The target is bacterial pyruvate synthase, possibly a single domain of it.

Target sequence: MSTPSVNTAGNTPLRKTGNWRTFKPIFNYELCNKCMICVARCPDGCIAIMNERGFPSIDYDNCKGCLICIDECPVHAIEKIREVHTW

Starting antibody Fv, numbered sequentially along its heavy (H:) and light (L:) chains: VH: QVQLVQSGAEVKKPGASVKVSCKASGYTSTSNFLHWVRQAPGQGLEWMGTIISKYGFTNYAQKFQGRVSMTRDTSTSTVYMELSSLRYEDTAVYYCARMGDYDDSSSYYSYGGAMGYWGQGTLVTVSS VL: QSVLTQPASVSGSPGQSITISCTGTSSEDGRIGLVSWYQQHPGKAPKLMIYEFNKRPSGVSSRFSGSKSGNTASLTISGLQAEDEADYYCFSILHSLPFVFGGGTKLTVL

Folding the sequences together gives this model.
Amino acid sequence: MSTPSVNTAGNTPLRKTGNWRTFKPIFNYELCNKCMICVARCPDGCIAIMNERGFPSIDYDNCKGCLICIDECPVHAIEKIREVHTW
Amino acid sequence: QVQLVQSGAEVKKPGASVKVSCKASGYTSTSNFLHWVRQAPGQGLEWMGTIISKYGFTNYAQKFQGRVSMTRDTSTSTVYMELSSLRYEDTAVYYCARMGDYDDSSSYYSYGGAMGYWGQGTLVTVSS
Amino acid sequence: QSVLTQPASVSGSPGQSITISCTGTSSEDGRIGLVSWYQQHPGKAPKLMIYEFNKRPSGVSSRFSGSKSGNTASLTISGLQAEDEADYYCFSILHSLPFVFGGGTKLTVL
Repeated sequence: MSTPSVNTAGNTPLRKTGNWRTFKPIFNYELCNKCMICVARCPDGCIAIMNERGFPSIDYDNCKGCLICIDECPVHAIEKIREVHTW
Repeated sequence: QVQLVQSGAEVKKPGASVKVSCKASGYTSTSNFLHWVRQAPGQGLEWMGTIISKYGFTNYAQKFQGRVSMTRDTSTSTVYMELSSLRYEDTAVYYCARMGDYDDSSSYYSYGGAMGYWGQGTLVTVSS
Repeated sequence: QSVLTQPASVSGSPGQSITISCTGTSSEDGRIGLVSWYQQHPGKAPKLMIYEFNKRPSGVSSRFSGSKSGNTASLTISGLQAEDEADYYCFSILHSLPFVFGGGTKLTVL
């Protein structure tokens, strides 16, 4: 199995957008069933499978806070938290 | 008009592996889930696992963990399901199925993980 | 073997309505999430009939409807026709299992 050649770090510096959001989505991993719907539907592409247990996680530096993942989660495992712009 | 075309039927011996392909054709979607579902003769449908073809992320049913591998080739819009250490009870029709209805505009519904598009099925027969 | 229970068979006469149930288990892990329904004629791939409990994809007859009550989803076929004779499967996302099919229901049109 070859390493993917996708390169997001070498060609374009990603603009950090996380400081502009009012609410951030937070996973409740006790409820998450790993269906990966939120990964497939995130318009910012900021949700990825980053841990060995296969749970999704959010790249908050690039999450715009649209909260679509909350609406799309079929087991309601994603909550919103008001952010005070110190993150 | 999205079509999923699977590779042809296969006959394998116990202990071997099989690799089934599923190619998207027609209007190509850049999303989404492709599920693999099998059906043994006279039996019901059984979910095997899911791959997000864009990223290659996978989630496998516990029953198949350790024997199944799902991969993709983004240049050909093809996903693969490989099942190893085959047994007689792995004889089944194997389907790929894609989440979602492409008819919706830019406000596409997720269908809650439902499978709107199905391949034609691939019969895998395990016999000695 | 499935945590989603469907009746093994149902039957009806042309013009009647029939309902097929799909019930999760009593445990929290077996509580149903969003349910979709699939029709399968012999030798054919399944076809999506209902998604998210009660929504129809385009091209599916309005004779097919879905509902949910508690931990049970239901598929109702009104005005039963000969071509409705098929196997029907529910499919759900559960709390602890990402994707599960029900055991299937054979519909016979008498």

Every structure and every effect on binding described here is a computational prediction, not a measurement.

The first trial is H:S110A + H:G113D, both in CDR-H3. In simulations of the complex, the variant is predicted to bind about as favorably as the starting design, which remains the incumbent, or best design so far. Alanine lacks the serine hydroxyl and loses the hydrogen bond to E72 (unprefixed residues are the target's). H:D113 only grazes I37 and R41. The backbone hydrogen bond to R41 passes from H:Y108 to H:G112, so gains and losses may roughly cancel.

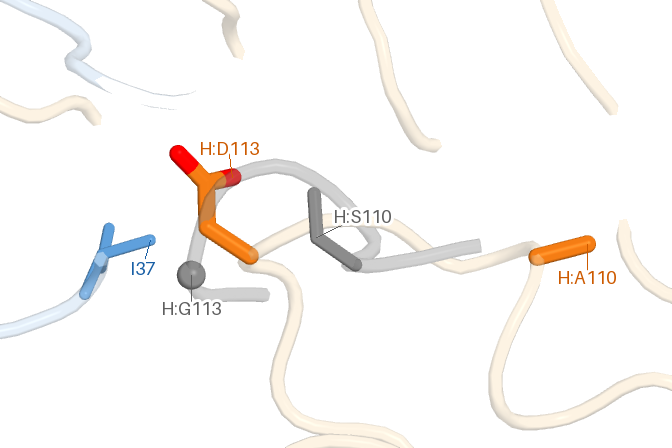
H:S110A + H:G113D near target I37, with the old binder laid onto the new pose, old side chains in gray, new ones in orange and target residues in blue. Throughout, dashed lines are the polar contacts of just the one model drawn; the discussion ignores those that don't recur across predictions.

L:F99E, in CDR-L3, is predicted to make the binder stick far less tightly. The phenylalanine rests against C35, whereas the glutamate variant cannot be placed reliably on the target. Burying a charge where a nonpolar ring sat is probably costly.

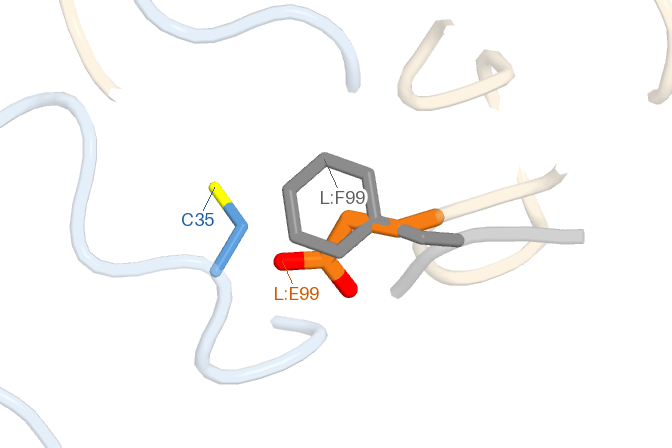
L:F99E beside target C35.

With H:Y109R in place in CDR-H3, predicted binding rises. The tyrosine brushes R41, while the arginine lightly meets E72, and neighboring H:Y108 moves from R41 to I68. A positive side chain near an acidic one plausibly helps, although the direct contact is slight. This variant becomes the incumbent.

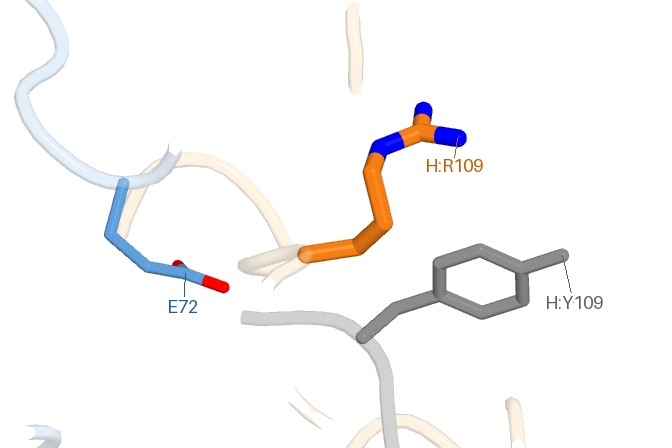
H:Y109R near target E72, with the old binder laid onto the new pose.

Introducing H:T58K into CDR-H2 sharply lowers computed affinity. The threonine only skims M36, and the variant has no dependable pose, so contacts do not explain the size of the loss. A long, charged lysine might disturb the flanking interface residues H:F57 and H:N59.

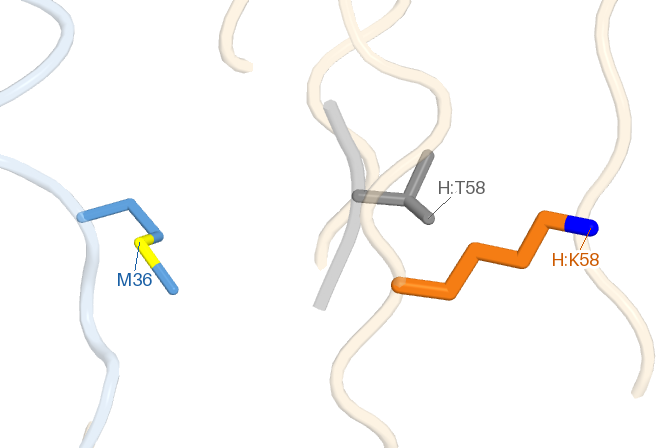
H:T58K beside target M36.

Introducing H:S31R + H:R109Y is expected to lower binding. In CDR-H1, H:S31 hydrogen-bonds to the backbone of A40, and the longer arginine reaches that of C42 instead. The restored H:Y109 leans on R41, while H:Y108 leaves I68 and H:F33 leaves C35. Undoing the earlier gain at H:109 could account for the decline, so the effect of H:S31R remains uncertain.

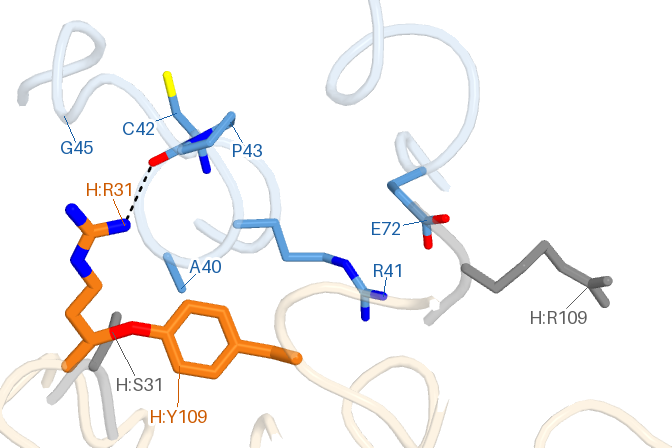
H:S31R + H:R109Y among target residues including A40, R41, C42 and E72.

Provided H:Y102L + H:R109I is present in CDR-H3, the binder's modelled hold loosens. Neither side chain at H:102 makes lasting contact. Isoleucine at H:109 gives up the light touch on E72, and the contact between H:Y108 and I68 again disappears. This fits a preference for positive charge near E72, though the two edits are not separated.

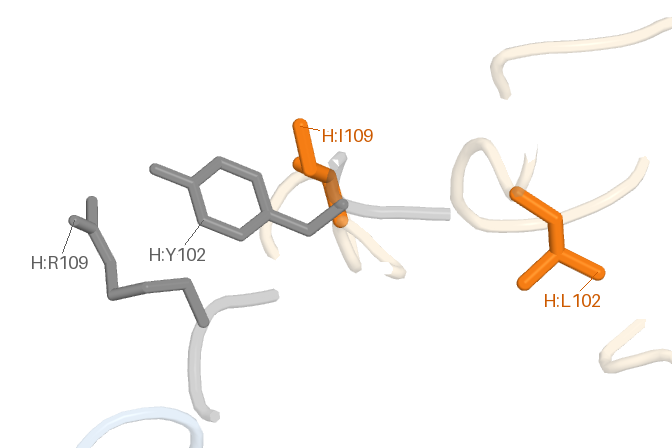
H:Y102L + H:R109I, with the old binder laid onto the new pose and no target residue close enough to draw.

In simulations, the CDR-L3 variant L:I93T + L:L97V is computed to bind about as favorably as the incumbent. Threonine, branched like isoleucine, keeps the contact with P74. The backbone of L:V97 hydrogen-bonds to N33, which the leucine only grazes, and L:F99 reaches I37. These added contacts bring no clear advantage, and the edits are not kept.

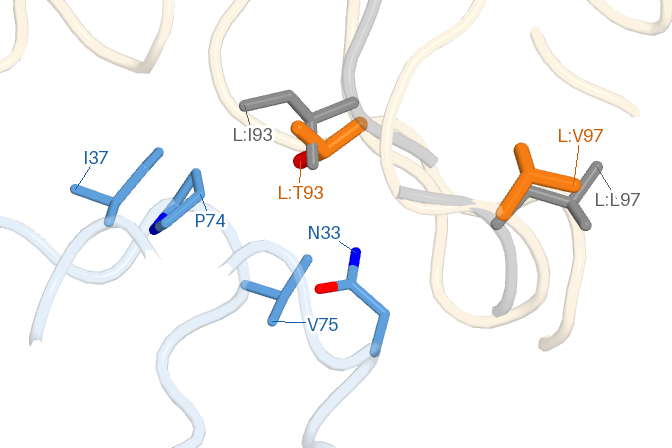
L:I93T + L:L97V with target N33, I37, P74 and V75.

H:R109Y + L:P98M is predicted to make the binder stick far less tightly. In the incumbent, H:R109 lies near E72 and L:P98 of CDR-L3 sits against C35, but the variant yields no trustworthy arrangement. Because it is simply the starting design plus L:P98M, the methionine is implicated. Compact, rigid proline may hold the loop in a shape that a long, flexible side chain cannot.

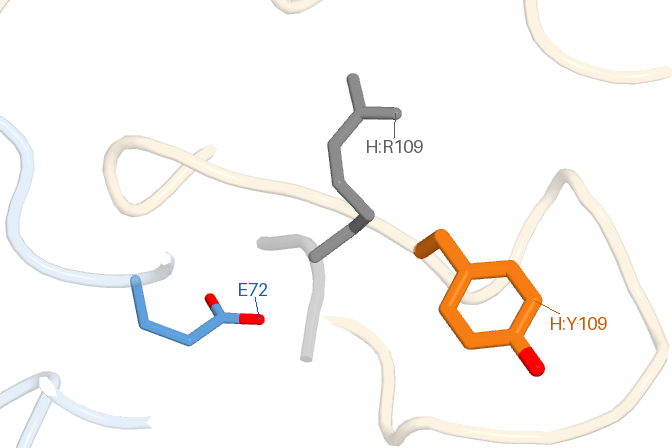
H:R109Y near target E72, with the variant laid onto the earlier design's pose.

With L:G33Y + L:H95R in place, computed binding rises. Glycine in CDR-L1 makes no lasting contact, whereas tyrosine spreads across P74, V75 and H76. In CDR-L3, a glancing histidine gives way to an arginine that lies against target L31 and hydrogen-bonds to the backbone there and at V75. The L:L97 backbone also bonds to N33. Both the broad ring and the long hydrogen-bond donor plausibly contribute, and both join H:Y109R in the incumbent.

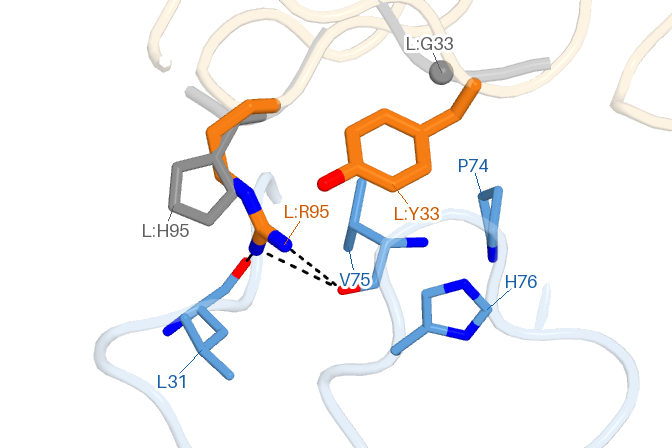
L:G33Y + L:H95R with target L31, P74, V75 and H76.

Introducing H:D101L + H:S110G into CDR-H3 raises predicted affinity. The leucine surrenders a salt bridge with R41 and finds no stable contact of its own. However, where H:S110 by now only brushes I37 and E72, glycine bonds to E72 through its backbone, and H:M99 and L:F99 settle against I37. Glycine's flexibility may let the loop seat more closely, outweighing the lost bridge and a new approach of L:E52 to the like-charged E72. Neither edit is tested alone, and both are carried forward.

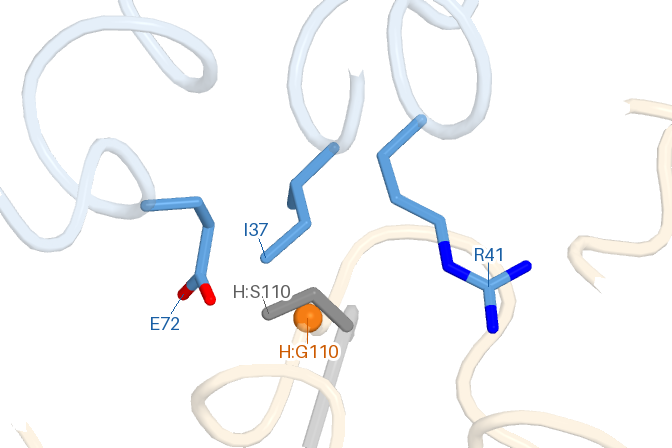
H:S110G with target I37, R41 and E72.

Introducing H:F33H + H:Y108F is expected to lower binding. H:F33 in CDR-H1 covers C35, M36, I37 and A40, and the smaller, more polar histidine loses C35. In CDR-H3, H:F108 keeps I68 and adds P43, while elsewhere H:N59 leaves M36. Poorer coverage of the nonpolar patch is a reasonable explanation, though either edit could be responsible.

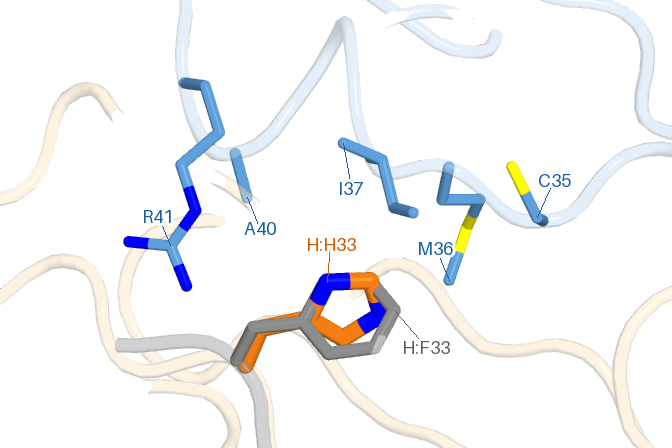
H:F33H with target C35, M36, I37, A40 and R41.

Provided H:M99Q + L:P98M is present, the modelled hold loosens greatly. H:M99 in CDR-H3 lies against I37 and R41, whereas glutamine hydrogen-bonds to the C35 backbone. Methionine at L:98 loses the proline's contact with C35, and the binder adopts a different pose. The result agrees with the earlier trouble from L:P98M and leaves the glutamine's share unknown.

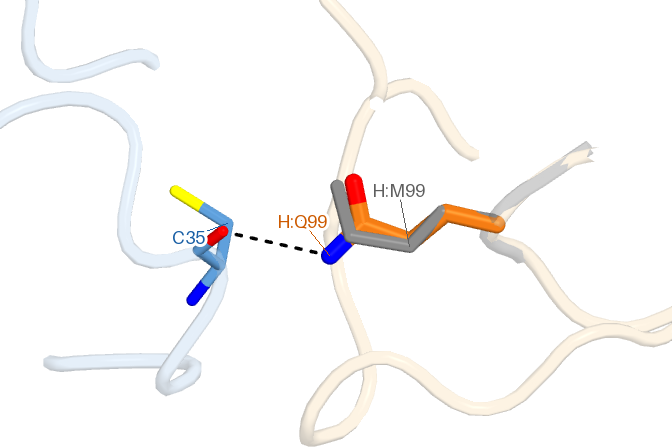
H:M99Q near target C35, with the old binder laid onto the new pose.

In simulations, the H:Y111L + L:Y33T variant is predicted to bind less favorably than the incumbent. Threonine in CDR-L1 retains P74 but no longer reaches V75 or H76, and leucine in CDR-H3 loses a faint contact with E72. Packing at I37 and I68 also thins. The smaller side chains probably cover too little surface, even though L:E52 no longer crowds E72.

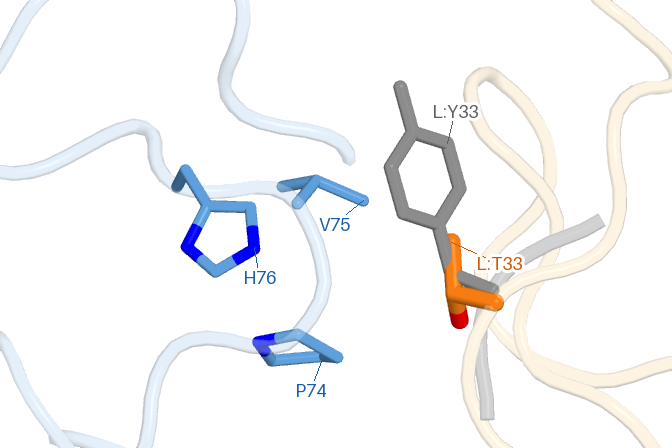
L:Y33T with target P74, V75 and H76.

L:Y33I + L:P98A is predicted to make the binder stick far less tightly. Isoleucine, like threonine, keeps only P74, suggesting that hydrophobicity cannot replace a ring's reach. Alanine still meets C35, but H:M99 and L:F99 both lose I37. Proline may therefore matter for loop shape beyond its own contact, although the pair does not isolate that effect.

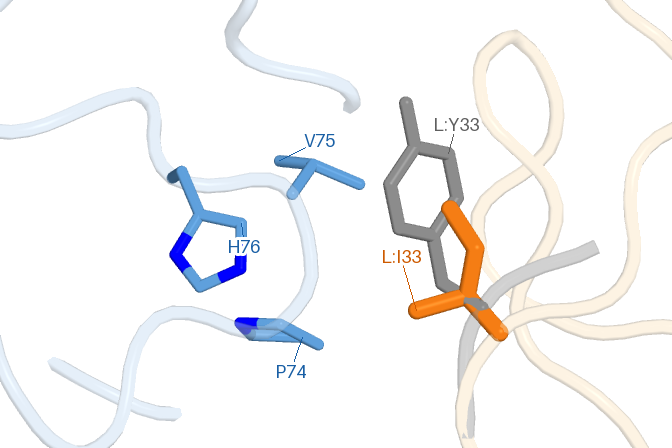
L:Y33I with target P74, V75 and H76.

With H:G112L + L:Y33W in place, computed binding falls steeply. Tryptophan preserves the tyrosine's contacts with P74, V75 and H76. In CDR-H3, where glycine only skims I37, leucine presses against I37, R41 and E72, while H:M99 loses both I37 and R41. The leucine may be crowding out better packing, though a cost from the bulkier tryptophan cannot be excluded.

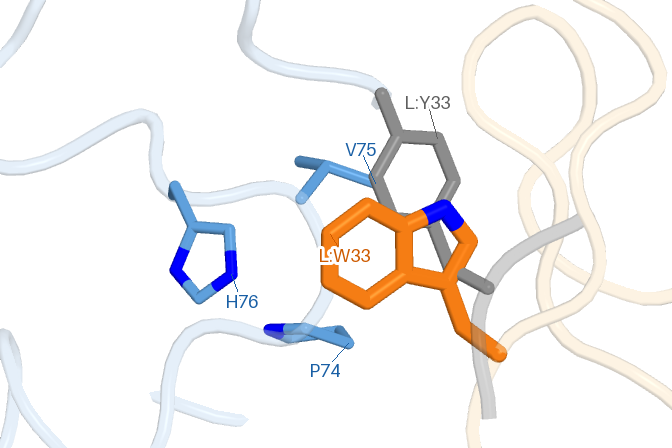
L:Y33W with target P74, V75 and H76.

The best design overall carries H:D101L + H:Y109R + H:S110G + L:G33Y + L:H95R. It is predicted to bind far better than the starting design, and its interface is modelled with confidence.

Final sequence: VH: QVQLVQSGAEVKKPGASVKVSCKASGYTSTSNFLHWVRQAPGQGLEWMGTIISKYGFTNYAQKFQGRVSMTRDTSTSTVYMELSSLRYEDTAVYYCARMGLYDDSSSYRGYGGAMGYWGQGTLVTVSS VL: QSVLTQPASVSGSPGQSITISCTGTSSEDGRIYLVSWYQQHPGKAPKLMIYEFNKRPSGVSSRFSGSKSGNTASLTISGLQAEDEADYYCFSILRSLPFVFGGGTKLTVL

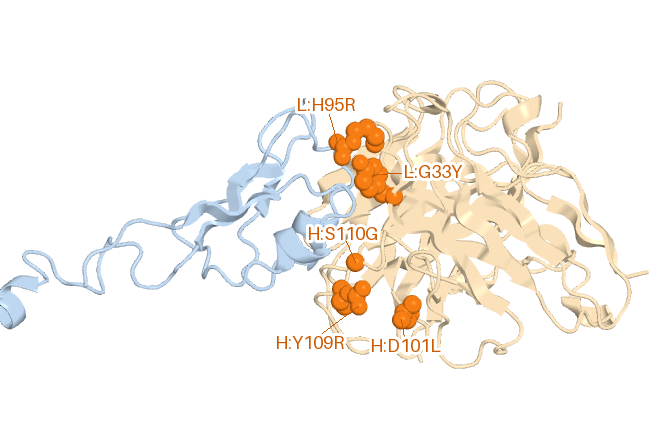
The whole final complex, with the target in pale blue, the binder in pale orange and side chains that differ from the start as orange spheres.

The predictions favor a binder that covers the target's C35 to A40 stretch with nonpolar side chains. H:F33, H:I52, H:F57, H:M99, L:P98 and L:F99 do this work, while H:Y108 meets I68 nearby. The patch from P74 to H76 suits a broad aromatic ring, with tyrosine at L:33 supported by L:L34 and L:I93.

Around these patches, the favored contacts are polar. Arginine at H:109 forms a salt bridge with E72 in the final model, and glycine at H:110 offers its backbone to the same residue. L:R95 and H:N59 hydrogen-bond to the target's backbone, and the CDR-L3 backbone engages N33.

The predictions argue against glutamate at L:99, lysine at H:58 and the loss of L:P98 or H:R109. With less certainty, since these edits come in pairs, they also disfavor a smaller, nonaromatic replacement for L:Y33, more polar residues at H:33 or H:99, and added bulk at H:112.